Researcher: The target is a bacterial type IV restriction endonuclease Mrr domain-containing protein: MDDWFPIQVKQKDKVGRPDIDEFETAMRRAERKKGFFVAFDYSRDALAEIQDFFVREHKVIVPLTVQEILDEAIARKLA

The starting binder is an antibody Fv: VH: QVQLQESGPGLVKPSQTLSLTCSFSGFSFFSSVIRLGWIRQPSGKGLEWLAYIDVGDKKNYNPSLKSRLTISKDTSKNQVSLKITSVTAADTAVYFCARLRVTNFNYWGQGTLVTVSS VL: DIQMTQSTSSLSASVGDRVTITCRASQRKKLLVAWYQQKPGKAVKLLIYYVSELQSGVPSRFSGSGSGTDYTLTISSLQQEDFATYFCQQRKKGRPTFGQGTKLEIK

This is the structural model for those sequences.
């Protein structure tokens, strides 16, 4: 079944709105309603566009940071 | 493991300033996707958002309380603080520290009761 | 300013029941509604975000729906641990606002 989620990784200090727009296009072409974005950080305009994308198209982009992934992984190993 | 721990005075007299501190651990307060903030709940009542602060020191306050609120952070101590000036009995509540991730408060502390009484 | 109203303050139900809790927005807009569970002595827990997205680690018996002014949280088969107070929340233009809460009690 179609239980996969597209993942975009960008090696940028801050992902901007154009990077989000590009991923939106990829999600539309893949006909996926939920995807994950991974970057070091995000601009306020990028985060605003993620929210607007859901409002417009009912599609979800989860913005993850490398730091929060590392924090979670380290916490699980130390527990 | 993400943890948030509130610390407060327990009892405050009317007209005084209420000071609260939230100590956090298990995550780095380093990115724009995370904000830390304060929500309160008077006894038997609903939740009222007070303020949040981001990594860049941008602050947002509940407009109805803005003149009385000051939020600040000390990232070297992993702490976020809130001050409420000129308190009255209406400020008696359980005060929660919470982590806002983009739009949603995904981690909350246990809360600390503050009573405003003579 | 967008107010969220939970007109039902208390709801009685039995284990196994299907329960629906409602929340109404003061303005007809496409809102990013979230739902929270509060139990005495426990930290508040995020259940649902973006109206219908299930938070990681939350049982699939919880679901959310709605649009415009009307939003719902549904528990498909109520469990013992689900007796709690439930709050809806929206965040538009940087200001989070919460409903008054609906306490779900044992019938």
């Amino acid at each position: 079944m179609d239980d996969w989620f597209p993942i975009q990784v960008k090696q940028k200090d801050k992902v901007g709105r154009p990077d989000i727009d590009e991923f939106e296009t990829a999600m539309r072409r893949a006909e996926r309603k939920k995807g994950f974005f991974v970057a070091f950080d995000y601009s306020r305009d990028a985060l605003a566009e993620i929210q607007d994308f859901f409002v417009r198209e009912h599609k979800v982009i989860v913005p993850l940071t490398v730091q929060e992934i590392l924090d979670e992984a380290i916490a699980r190993k130390l527990a | 493991q993400v943890q948030l721990q509130e610390s407060g005075p327990g009892l405050v007299k009317p007209s005084q300033t209420l000071s609260l501190t939230c100590s956090f651990s298990g995550f780095s307060f380093f990115s724009s996707v995370i904000r830390l903030g304060w929500i309160r709940q008077p006894s038997g009542k609903g939740l009222e958002w007070l303020a949040y602060i981001d990594v860049g020191d941008k602050k947002n306050y509940n407009p109805s309380l803005k003149s009385r609120l000051t939020i600040s952070k000390d990232t070297s101590k992993n702490q976020v603080s809130l001050k409420i000036t000129s308190v009255t009995a209406a400020d008696t509540a359980v005060y929660f520290c919470a982590r806002l991730r983009v739009t949603n408060f995904n981690y909350w502390g246990q809360g600390t009761l503050v009573t405003v009484s003579s | 300013d967008i107010q969220m109203t939970q007109s039902t303050s208390s709801l009685s139900a039995s284990v196994g029941d299907r329960v629906t809790i409602t929340c109404r927005a003061s303005q007809r807009k496409k809102l990013l509604v979230a739902w929270y569970q509060q139990k005495p002595g426990k930290a508040v827990k995020l259940l649902i975000y973006y109206v219908s997205e299930l938070q990681s680690g939350v049982p699939s018996r919880f679901s959310g729906s709605g649009s415009g002014t009307d939003y719902t949280l549904t528990i498909s088969s109520l469990q013992q641990e689900d007796f709690a107070t439930y709050f809806c929340q929206q965040r538009k233009k940087g200001r989070p606002t919460f409903g008054q809460g609906t306490k779900l009690e044992i019938k």

How does it sit?

Modeller: All structures and outcomes here are computed, not measured. Numbering runs sequentially along each chain. Heavy-chain Ser32 hydrogen-bonds to the target's Asp41–Tyr42 loop, while heavy-chain Ser28 and Arg101 reach the target helix carrying Gln67, Glu68 and Asp71. The light chain covers target Gln51, Phe54, Val55 and Val60, and forms a salt bridge with target Lys34.

Researcher: Would heavy-chain R101F strengthen binding?

Modeller: No, predicted binding stays about the same, so the start remains the running best. Arginine salt-bridges target Glu68 and hydrogen-bonds to the target's Pro63 backbone. Phenylalanine instead rests against Glu68, and heavy-chain Phe30 gains contact with target Gln67, perhaps compensating.

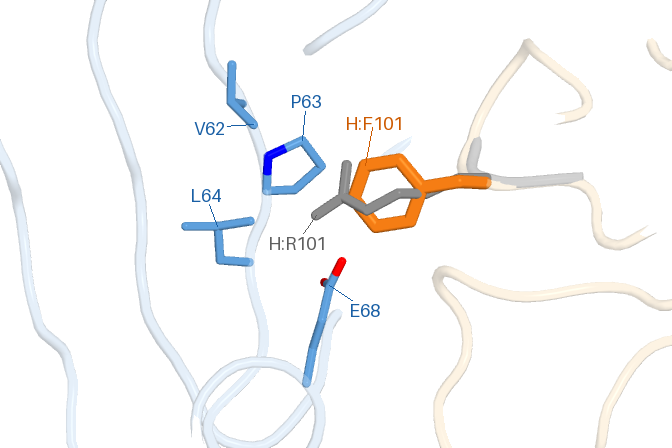
Heavy-chain R101F, old side chain gray and new orange, with target Pro63 and Glu68 in blue. The close-ups each come from a single predicted structure, whose polar contacts are dashed; a bond that most other predictions lack is treated as absent in the text.

Researcher: Do heavy-chain S32L and light-chain K30N make the binder less effective?

Modeller: No, it is predicted to be more effective, and both carry forward. Leucine keeps the backbone hydrogen bond to target Asp41, trading the bond to Tyr42 for packing against target Ser43 and Arg44. Asparagine retains lysine's contact with target Val55 and adds a hydrogen bond to its backbone. Light-chain Arg91 also gains a bond to target Gln51. Either replacement could be responsible.

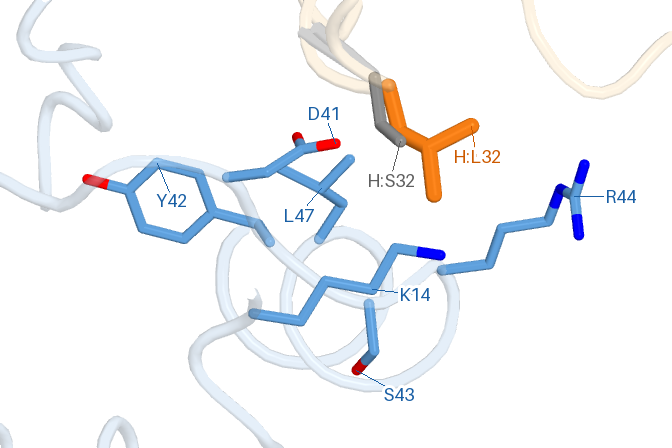
Heavy-chain S32L with target Asp41, Tyr42, Ser43 and Arg44.

Researcher: Rate heavy-chain V33K with D54R.

Modeller: Very harmful, by prediction. Valine lay against target Tyr42, and aspartate paired with target Arg44. This design cannot be placed reliably, but two new positive charges near Arg44 plausibly repel it.

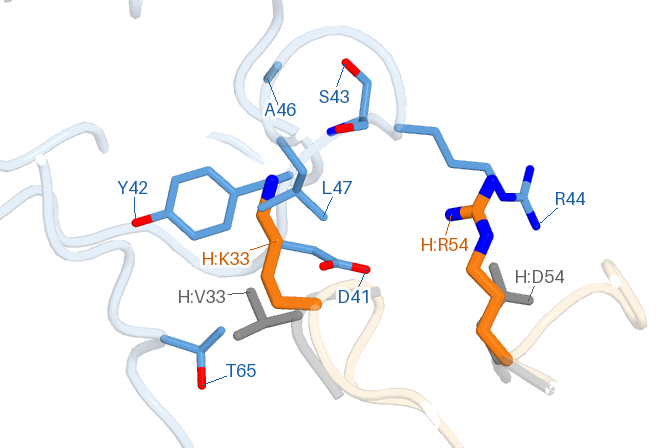
Heavy-chain V33K and D54R overlaid on the earlier pose, with target Tyr42 and Arg44.

Researcher: Characterise the effect of heavy-chain R101L.

Modeller: Unfavourable: modelled binding suffers. Arginine's bonds to target Pro63 and Glu68 disappear, and leucine only grazes Glu68. Since phenylalanine was tolerated, the position may need either those polar bonds or enough bulk to pack.

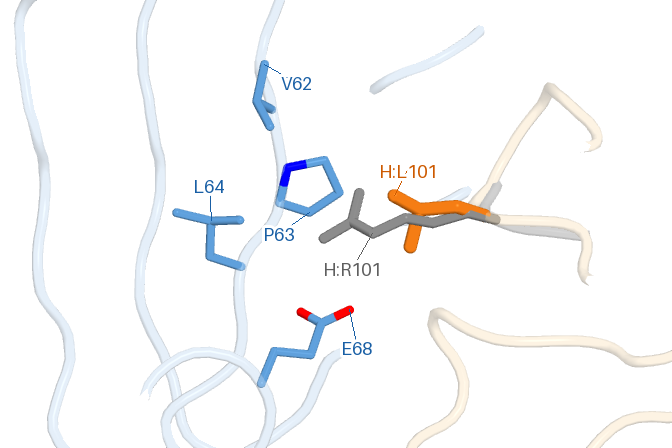
Heavy-chain R101L with target Pro63 and Glu68.

Researcher: Would binding strengthen with heavy-chain K58G plus light-chain Y49K and R91Q?

Modeller: No, it is predicted to weaken sharply. Lysine lay along target Arg44, the framework tyrosine brushed target Lys34, and arginine bonded to target Gln51. No dependable pose emerges, so the contacts cannot apportion blame.

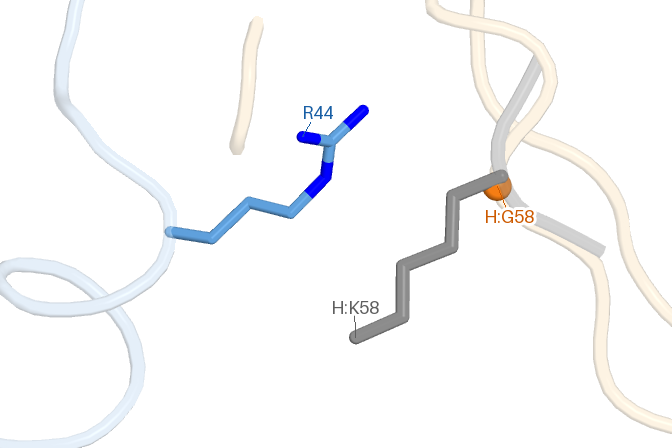
Heavy-chain K58G overlaid on the earlier pose, with target Arg44.

Researcher: Do heavy-chain D54T and light-chain E53S render it less effective?

Modeller: Yes, far less in the prediction, with no settled pose. Aspartate paired with target Arg44, while glutamate paired with target Lys34 and touched Val60. Neutral hydroxyl groups cannot replace those salt bridges, which probably explains the loss.

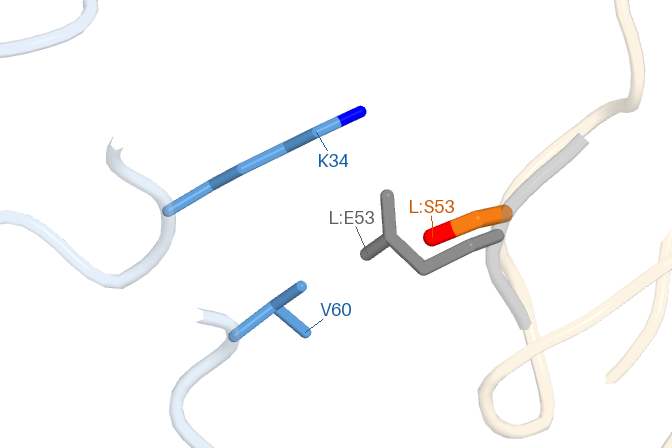
Light-chain E53S overlaid on the earlier pose, with target Lys34 and Val60.

Researcher: Rate heavy-chain V33H with light-chain L32Y and V51M.

Modeller: Most likely harmful, as modelled. Histidine exchanges valine's contact with target Tyr42 for target Leu47, Pro63, Thr65 and a hydrogen bond to Glu68. Tyrosine keeps leucine's packing and bonds to the target's Gln51 backbone. Methionine loses valine's hold on target Phe54. The added hydrogen bonds apparently fail to offset lost packing or crowding.

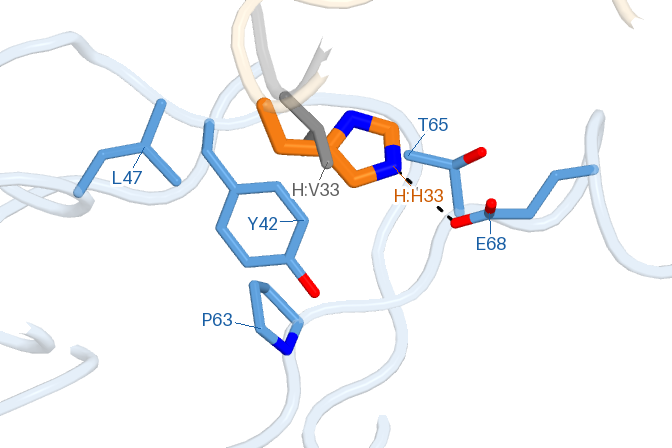
Heavy-chain V33H with target Tyr42, Leu47, Pro63, Thr65 and Glu68.

Researcher: Characterise heavy-chain T103A with light-chain L31F.

Modeller: Strongly unfavourable: predicted binding suffers, and the placement is uncertain. Threonine sat against target Gln51, and leucine skimmed target Phe54. Alanine may leave a gap, or phenylalanine may crowd its loop.

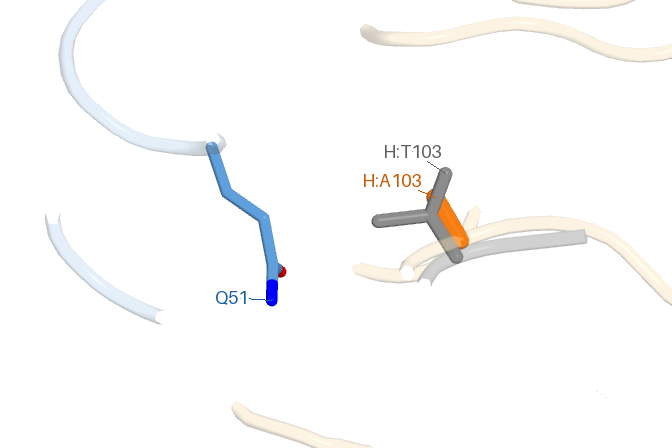
Heavy-chain T103A overlaid on the earlier pose, with target Gln51.

Researcher: If the binder carried light-chain L32I, would binding strengthen?

Modeller: Yes, it is predicted to, and this becomes the running best. Both isomers touch target Gln51, Phe54 and Val55, so the contacts do not explain the gain. Isoleucine's branching may fit this helix face better.

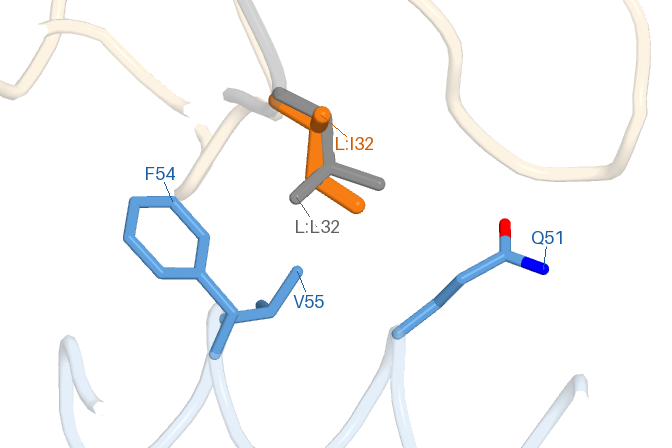
Light-chain L32I with target Gln51, Phe54 and Val55.

Researcher: Do heavy-chain L32T and light-chain R91Y make it less effective?

Modeller: No, about equally effective as modelled, and the running best stands. Threonine trades leucine's packing for extra hydrogen bonds to target Asp41 and the Tyr42 backbone. Tyrosine leans against target Gln51, where arginine hydrogen-bonded. These exchanges may balance out.

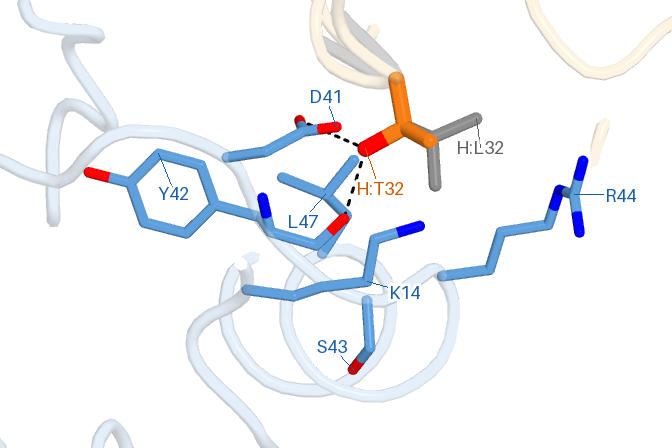
Heavy-chain L32T with target Asp41, Tyr42, Ser43 and Arg44.

Researcher: Rate heavy-chain F30L with light-chain Y49R and Y50M.

Modeller: Very harmful, the prediction suggests, with no trustworthy pose. Heavy-chain Phe30 and light-chain Tyr49 only brushed target Asp41 and Lys34 respectively, whereas light-chain Tyr50 covered target Phe54 and Val60. Losing that ring could hurt, as could placing arginine near Lys34.

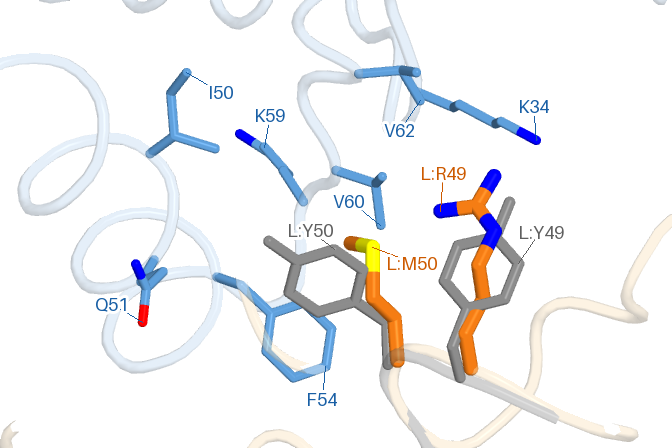
Light-chain Y50M and Y49R overlaid on the earlier pose, with target Lys34, Phe54 and Val60.

Researcher: Characterise heavy-chain G56E.

Modeller: Neutral: computed binding barely changes, so the running best stays. Glycine scarcely reached target Arg44, while glutamate salt-bridges both it and target Lys14. However, heavy-chain Arg35 and Lys58 now lie near Arg44, and their repulsion may offset the gain.

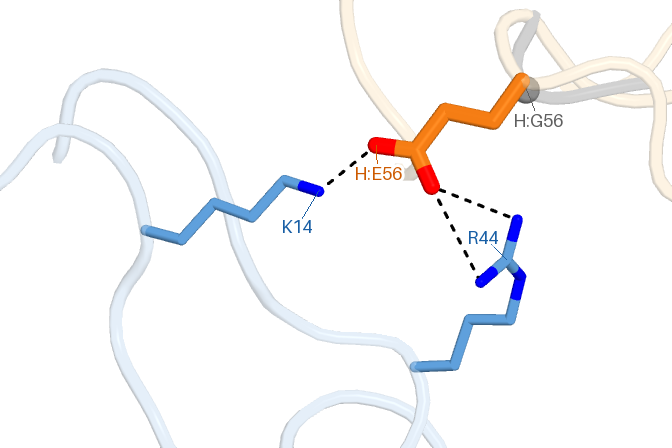
Heavy-chain G56E with target Lys14 and Arg44.

Researcher: Would heavy-chain G56S strengthen binding?

Modeller: No, it is expected to stay about the same, and serine is not kept. It adds a hydrogen bond to target Arg44 that glycine lacked, but this may merely replace a bond to water.

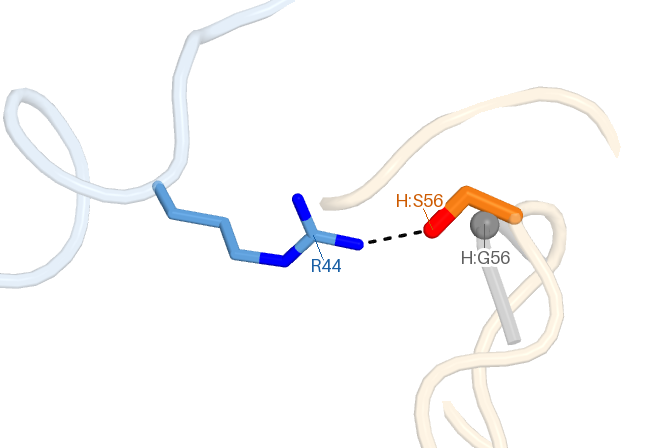
Heavy-chain G56S with target Arg44.

Researcher: Do heavy-chain D54F, K58Q and T103N render it less effective?

Modeller: Yes, far less, by prediction. Phenylalanine finds no stable contact where aspartate paired with target Arg44, and heavy-chain Leu32 loses Arg44 too. Glutamine swaps lysine's packing against Arg44 for a hydrogen bond, while asparagine keeps threonine's contact with target Gln51. The missing salt bridge is the likeliest cause, though it is not isolated.

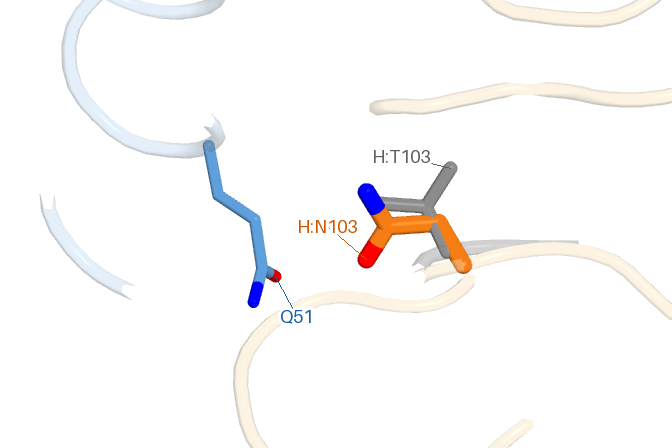
Heavy-chain T103N with target Gln51.

Researcher: Rate heavy-chain G56E with light-chain Y50F and R91Y.

Modeller: Most likely beneficial, as computed, and all three join the running best. Glutamate again bridges target Lys14 and Arg44. Phenylalanine preserves ring contact with target Phe54 and Val60 without the hydroxyl, which may suit that nonpolar patch. The new tyrosine replaces arginine's bond to target Gln51 with packing. G56E was neutral alone, as was R91Y alongside heavy-chain L32T, so the gain may come from Y50F or from the combination.

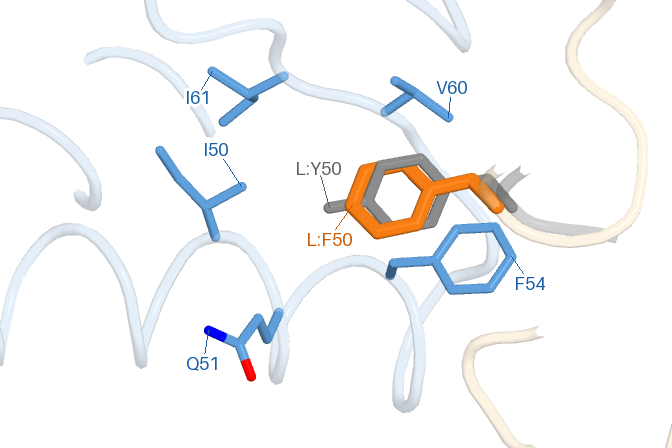
Light-chain Y50F with target Phe54 and Val60.

Researcher: Characterise heavy-chain L32W with K58W.

Modeller: Strongly unfavourable: modelled binding suffers badly. Heavy-chain Trp32 keeps leucine's contacts and reaches target Lys14, while heavy-chain Trp58 meets target Arg44 without lysine's like charge. Yet heavy-chain Glu56 loses its salt bridge to Arg44, and light-chain Glu53 its packing against target Lys34. Two large rings may overcrowd the Arg44 region.

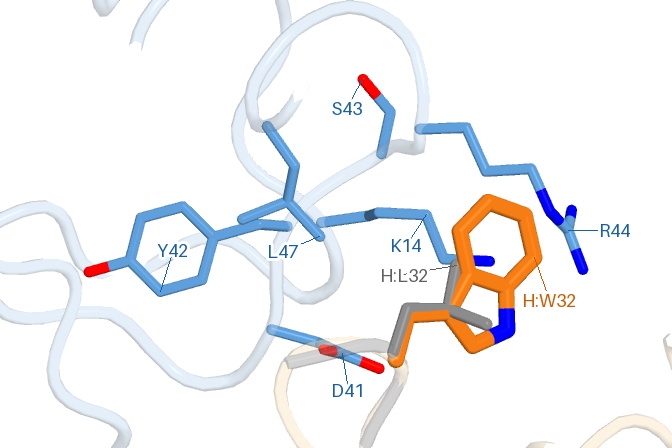
Heavy-chain L32W with target Lys14, Asp41, Ser43 and Arg44.

Researcher: Which design ranks highest overall?

Modeller: The one carrying heavy-chain S32L and G56E with light-chain K30N, L32I, Y50F and R91Y. It is predicted to bind far better than the start, with a confidently modelled interface: VH: QVQLQESGPGLVKPSQTLSLTCSFSGFSFFSLVIRLGWIRQPSGKGLEWLAYIDVEDKKNYNPSLKSRLTISKDTSKNQVSLKITSVTAADTAVYFCARLRVTNFNYWGQGTLVTVSS VL: DIQMTQSTSSLSASVGDRVTITCRASQRKNLIVAWYQQKPGKAVKLLIYFVSELQSGVPSRFSGSGSGTDYTLTISSLQQEDFATYFCQQYKKGRPTFGQGTKLEIK

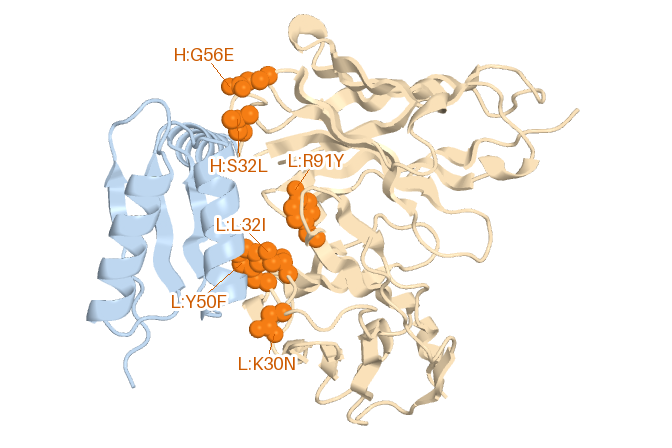
The final complex, target pale blue and binder pale orange, with side chains that differ from the start as orange spheres.

Researcher: What does this target want from a binder?

Modeller: The predictions favour acids facing its positive charges: heavy-chain Asp54 at target Arg44 and light-chain Glu53 at target Lys34, with heavy-chain Glu56 a compatible extra. Across target Gln51, Phe54, Val55 and Val60, they favour close packing from light-chain Ile32, an aromatic ring at light-chain 50, and heavy-chain Thr103. Heavy-chain 32 suits a moderate side chain such as leucine, and heavy-chain 101 takes arginine or phenylalanine better than leucine.

They disfavour removing those acids, adding positive charge near target Arg44 or Lys34, and surrounding Arg44 with bulky rings, though these warnings rest on combined replacements. An extra hydrogen bond or salt bridge does not by itself ensure better predicted binding.